Side-chain changes in a minibinder against a Thermaceae ferredoxin subunit

The target was the ferredoxin subunit of nitrite reductase and ring-hydroxylating dioxygenase from Thermaceae, with the sequence: MWTPVARLSEFREGRLVVRRPEHKRPILLLHTGEEVFALEDLCTHDDGPLHEGEVEEGAIVCPRHGARFDLRTGRGTLPAPRPVKVFPVRVEGEVVYLDL

The starting design was a 91-residue minibinder: SNFYYDPNYDGPQPLPEEIYYGHMEQLNRLAELMIKNGYPEDKVQQYKDVVEKLLRGEIDQEEYRNGVEDVRINVLGMSPDEYMRLAKEAQ

The site consisted mostly of target loops. At its center lay the stretch from R75 to K85, whose L78, P79, P81 and P83 offered nonpolar surface alongside backbone groups available for hydrogen bonding. Around it were K24 and R25, T44 to D47, and R64 to R68. The binder met this surface with its N-terminal loop, four helices and C-terminal residue.

Every structure described here, and every gain, loss or tie, came from computation rather than measurement. Each design was made from the best one so far, called the template, and compared with it. All changes refer to binder residues.

The first design combined L27T and Y83W. L27, in helix 1, had packed against the target's L78, and Y83, in helix 4, against its H65 and P79. Together the changes pushed predicted binding downward. No reliable pose emerged, so there were no new contacts to inspect. A short, polar threonine may have covered L78 poorly, but the pairing left the cause open.

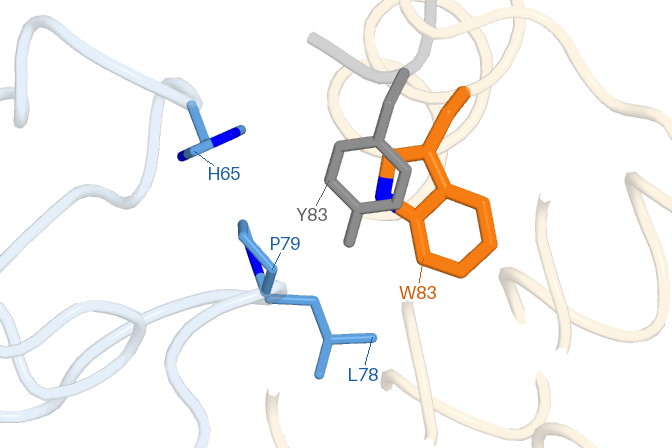
Y83W near target H65, L78 and P79, with the old side chain in gray, the new one in orange and target residues in blue. The close-ups each come from a single predicted structure, whose polar contacts are dashed; the description keeps to bonds found in a majority of the models.

Next came E18D and H23Y, both in helix 1. E18 had only grazed the target's R75, while H23 lay against target P81 and hydrogen-bonded to its backbone. This binder was predicted to bind about as strongly as the template, which was retained. D18 formed a salt bridge with R75, and Y23 spread across the central loop, bonding to the backbone of G76 and A80. The binder's L15 lost its packing on P81 and R82, however, so gains and losses may have canceled.

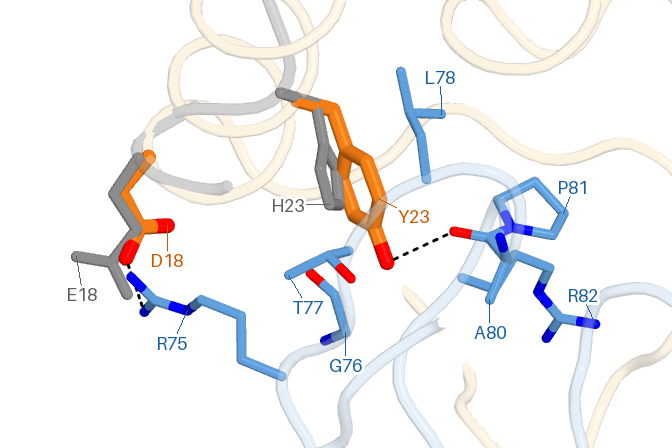
H23Y and E18D with target R75 to L78 and A80 to R82.

Another design carried Q13A, Y64M and Y83R. Q13, in the N-terminal loop, had scarcely reached target R82. Y64, in helix 3, had packed on target P79 and P81 and bonded to the P79 backbone, while Y83 lay on H65 and P79. The variant performed worse than the template in the prediction and had no dependable pose. Aromatic rings pack well against proline, so removing both tyrosines was a plausible cause.

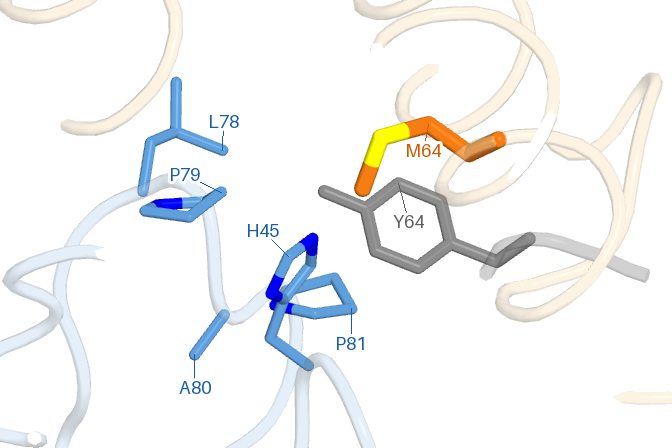
Y64M with target H45 and L78 to P81.

H23Q was then paired with Q61N. H23 had contacted the target's P81, and Q61, in helix 3, had bonded to the backbone of target T44 and H45. The pair drove predicted binding sharply upward, and this design became the template. Q23 still packed on P81 but now bonded to the G76 backbone. The shorter N61 kept the T44 bond and packed on R82, and the binder's L30 reached L78. The new amides may have let the helices settle more closely, although neither could be credited alone.

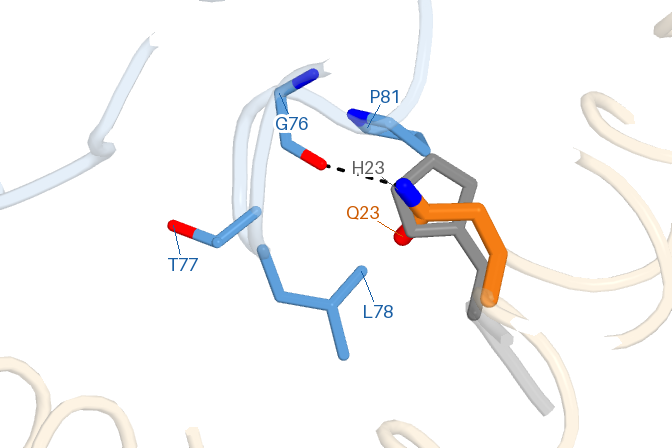
H23Q with target G76, T77, L78 and P81.

The following design introduced Y5H, Y9F and E18S. In the N-terminal loop, Y5 had packed on target P83 and Y9 had made a backbone hydrogen bond to target R82, while E18 now had a salt bridge with R75. Binding was computed to be weaker than the template's. H5 kept P83 and bonded to R82, but F9 had no lasting contact and S18 hardly reached R75. Losing the charge pair and the hold at position 9 probably outweighed the new bond.

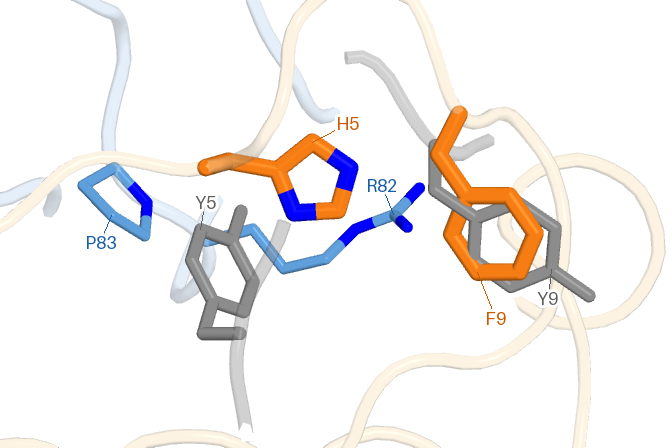
Y5H and Y9F with target R82 and P83, the old binder laid onto the new pose.

D6N and P7F altered the same loop. D6 had made no consistent target contact, and P7 had just brushed the target's K85. Against the target, this variant was expected to perform worse than the template. F7 packed on P83 and the binder's Y9 bonded to E40, while N6 remained unengaged and N61 lost its packing on R82. These contacts did not clearly explain the decline.

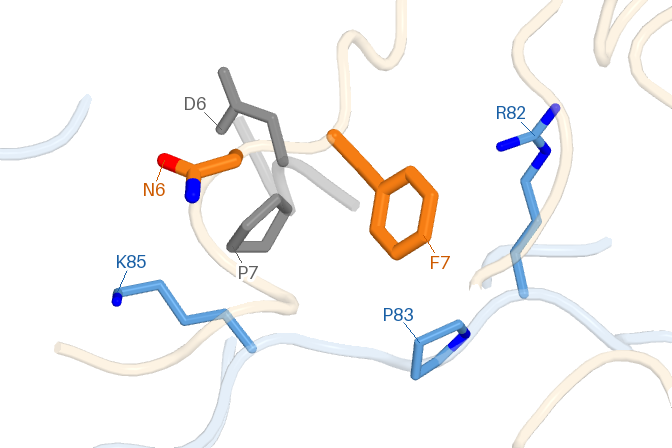
P7F and D6N with target R82, P83 and K85.

Q23H and Y64H placed histidines beside the target's central loop. Q23 had bonded to G76 and packed on P81, and Y64 had engaged both P79 and P81. The changes sent predicted binding steeply downward. H23 returned to the P81 backbone, and the binder's L30 left L78. H64 kept P81 but lost both the packing and the hydrogen bond at P79, presumably because it lacked tyrosine's reach. Undoing an earlier change at position 23 may also have contributed.

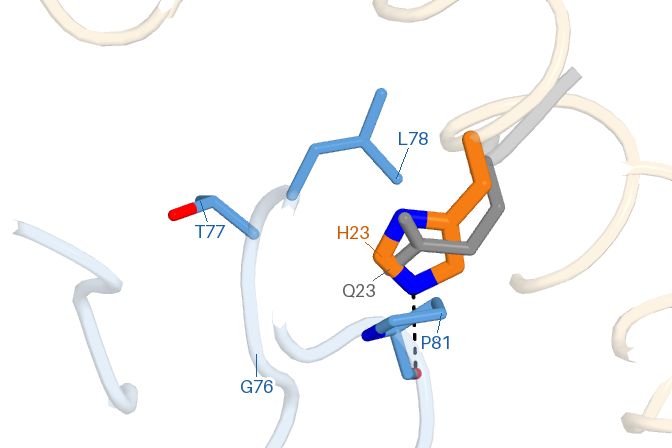
Q23H with target G76, T77, L78 and P81.

The next design combined Q23D, E69K and Q91L. Q23 had contacted target G76 and P81, and E69, in helix 3, had lightly touched target H45 and H65. The terminal Q91 had packed on R68 and T77 and bonded to T77 and the G66 backbone. This binder was modelled as binding far more weakly than the template. The pose shifted, D23 barely met the central loop, K69 made no stable contact, and L91 kept only the packing. Neither leucine nor a charged aspartate side chain can donate a hydrogen bond as glutamine does, which probably contributed.

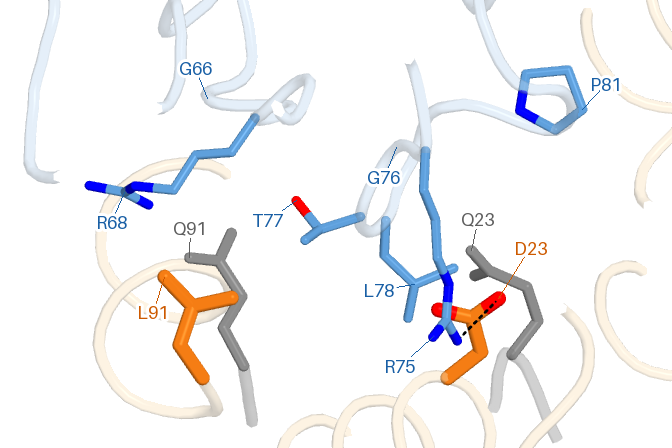
Q91L and Q23D with target G66, R68, R75 to L78 and P81.

Y83W was tried again, now with D10E. Y83 had packed on the target's P79, and D10, in the N-terminal loop, had formed a salt bridge with its R25. The variant performed on par with the template in the prediction and was not carried forward. Both contacts survived, as suited changes that preserved a ring and a negative charge. This tolerance of tryptophan cast suspicion on L27T in the first design, although the template had since changed.

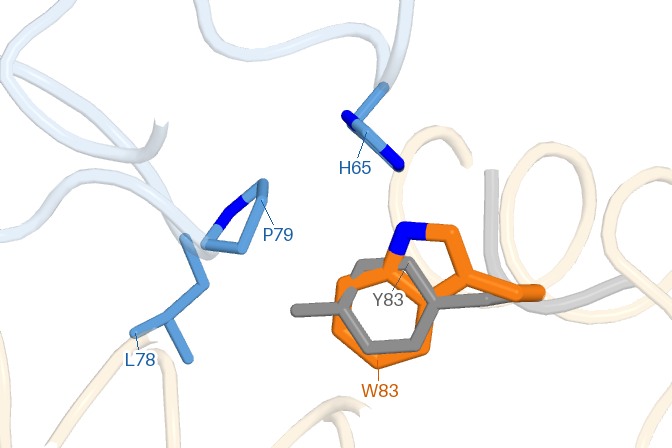
Y83W with target H65, L78 and P79.

L15F was then combined with Y64S. L15, just before helix 1, had packed on target P81 and R82, and Y64 had covered P79 and P81. Predicted binding fell a long way, and no trustworthy pose was found. Serine is too small to replace a ring lying across these prolines, making Y64S the likelier cause.

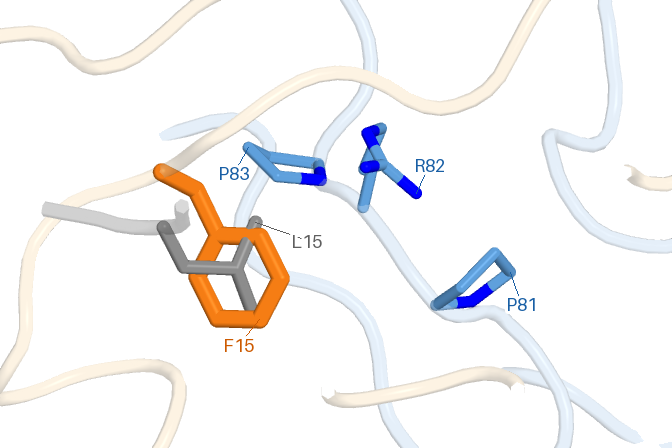
L15F with target P81, R82 and P83.

Another design paired L15F with Y5W. L15 had rested on the target's P81 and R82, and Y5 on its P83. This binder was expected to bind about as strongly as the template, which stayed in place. F15 kept the leucine's contacts and W5 covered R82 as well as P83, but L54 and L55 in helix 2 lost their packing on R82 and P81, respectively. The larger rings seemed to trade one contact for another. Their tolerance also pointed to Y64S as the problem in the preceding design.

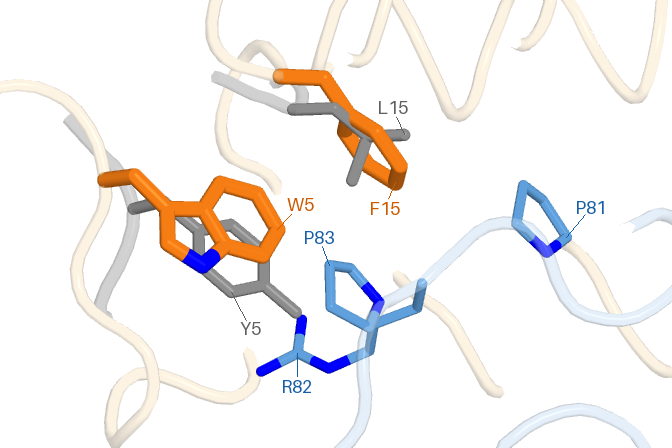
L15F and Y5W with target P81, R82 and P83.

Q26E and M84R each introduced a charge. Q26, in helix 1, had packed on target T77 and L78 and bonded to the L78 backbone. M84, in helix 4, had packed on target H65 and G66. The variant's computed performance was level with that of the template, and it was set aside. E26 preserved the glutamine's contacts, and R84 kept the packing while adding a bond to the R64 backbone. Both positions apparently accepted a charge on a side chain long enough to do the same packing.

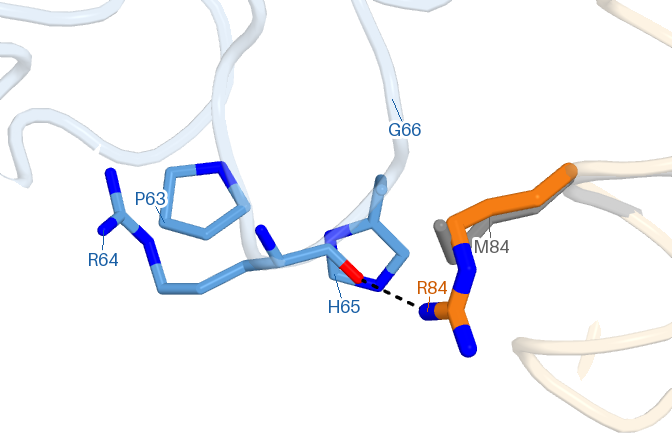
M84R with target P63 to G66.

Y5K and L30V followed. Y5 had packed on the target's P83, and L30, in helix 1, on its L78. The two changes pushed predicted binding far downward. V30 still touched L78, but K5 had no settled contact, and the pose moved, taking the binder's L15 off P81 and R82. Histidine and tryptophan at position 5 had both kept P83, suggesting that a ring helped anchor this loop. Lysine may also have been repelled by nearby R82 and K85.

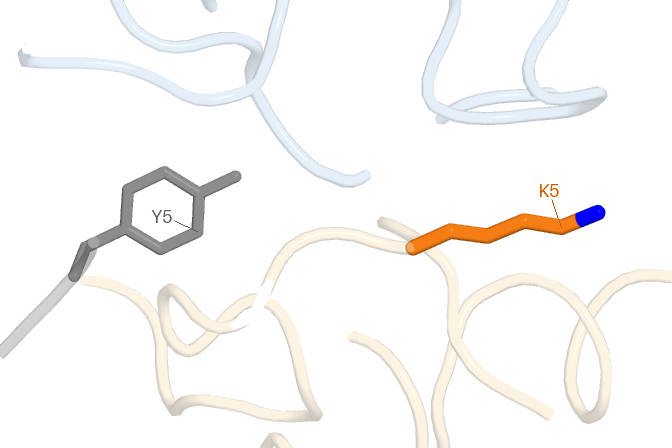
Y5K, with the old binder laid onto the new pose and no target residue close enough to be drawn.

The next design carried F3Y, P7F and P80L. Neither F3, near the N-terminus, nor the binder's P80, in helix 4, had made a steady target contact, and P7 had only brushed target K85. This binder was predicted to bind more strongly than the template and replaced it. Y3 remained unengaged, but F7 packed along P83, V84 and K85 and made a backbone hydrogen bond to R25, while L80 packed on H65. Extending the nonpolar contact at both edges probably helped. Since P7F had also appeared in a design with weaker predicted binding, its value seemed to depend on the accompanying changes.

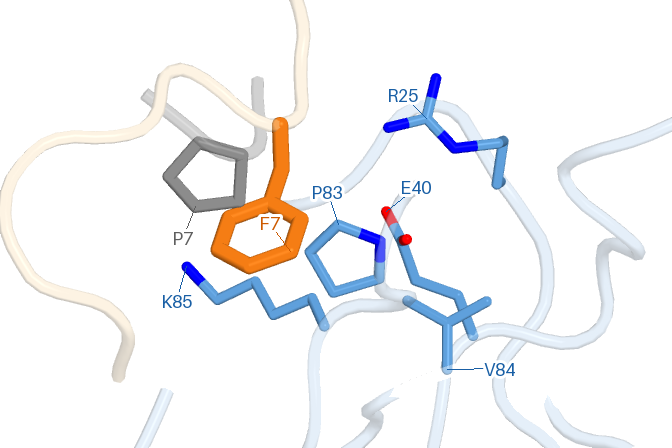
P7F with target R25, E40, P83, V84 and K85.

F7I, R65I and L80M were made on this template. F7 had contacted target R25 and P83 to K85, and L80 had packed on target H65. The binder's R65, in helix 3, had packed on H45 and D46 and formed a salt bridge with D47. The variant performed much worse than the template in the prediction. I7 and M80 kept their packing, but the R25 bond disappeared, as did the backbone bond from the binder's N8 to K24. I65 touched only H45. Removing a positive charge beside the acidic D46 and D47 was a likely cost, though it was not tested alone.

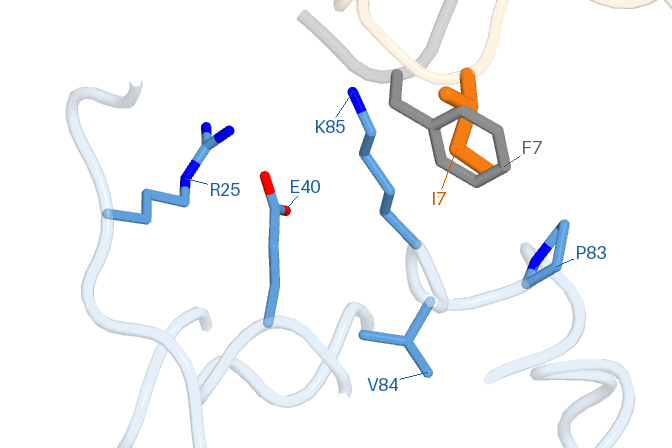
F7I with target R25, E40, P83, V84 and K85.

L54E, N61Y and M84F were combined next. L54 had packed on target P81 and R82, N61 had bonded to the backbone of target T44 and H45, and M84 had packed on H65. These changes moved predicted binding sharply downward, despite new contacts. E54 formed a salt bridge with R82, Y61 added a backbone bond to C43 and packing on T44 and H45, and F84 reached G66. Meanwhile the binder's Q23 lost G76 and its L30 lost L78. A charge beside P81 or a bulky ring at position 61 may have disturbed the central fit.

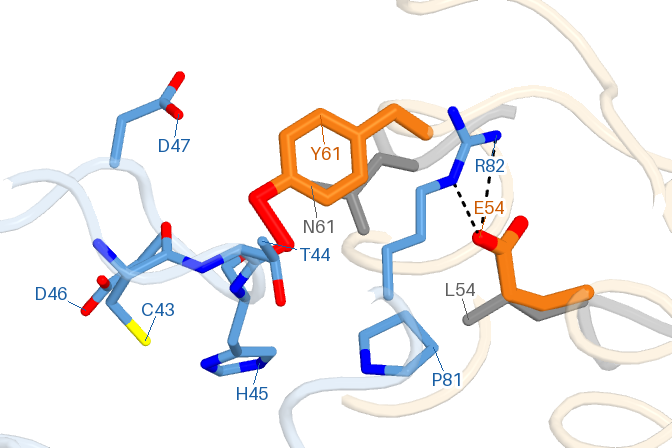
N61Y and L54E with target C43 to D47, P81 and R82.

The best design overall therefore carried H23Q and Q61N together with F3Y, P7F and P80L. It had a confidently modelled interface and was predicted to bind far better than the start. Its sequence was: SNYYYDFNYDGPQPLPEEIYYGQMEQLNRLAELMIKNGYPEDKVQQYKDVVEKLLRGEIDNEEYRNGVEDVRINVLGMSLDEYMRLAKEAQ

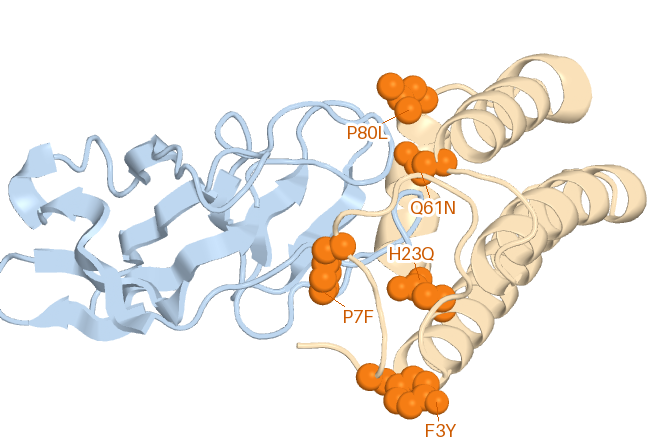
The final complex, with the target in pale blue, the binder in pale orange and side chains that differ from the start as orange spheres.

Taken together, the predictions favored a binder that covered the target's L78, P79, P81 and P83 with nonpolar side chains and hydrogen-bonded to the nearby backbone. That meant tyrosine at binder position 64, leucines at 27, 30, 54 and 55, leucine or phenylalanine at 15, and aromatic rings at 5 and 83. Neutral amides, Q23 and N61, were favored as a pair for the backbone around G76 and T44. At the edges, the best design placed F7 along P83 to K85, L80 on H65, R65 opposite D47, and acidic residues at 10 and 18 opposite the target's basic side chains.

The predictions argued against replacing Y64, shortening the leucines over L78, placing lysine at 5 or aspartate at 23, removing the charge at 65, or combining a charge at 54 with bulk at 61. Because changes came in groups, each of these warnings remained an inference. Extra hydrogen bonds and salt bridges did not by themselves improve predicted binding, and both improved templates kept the packing on the central loop intact.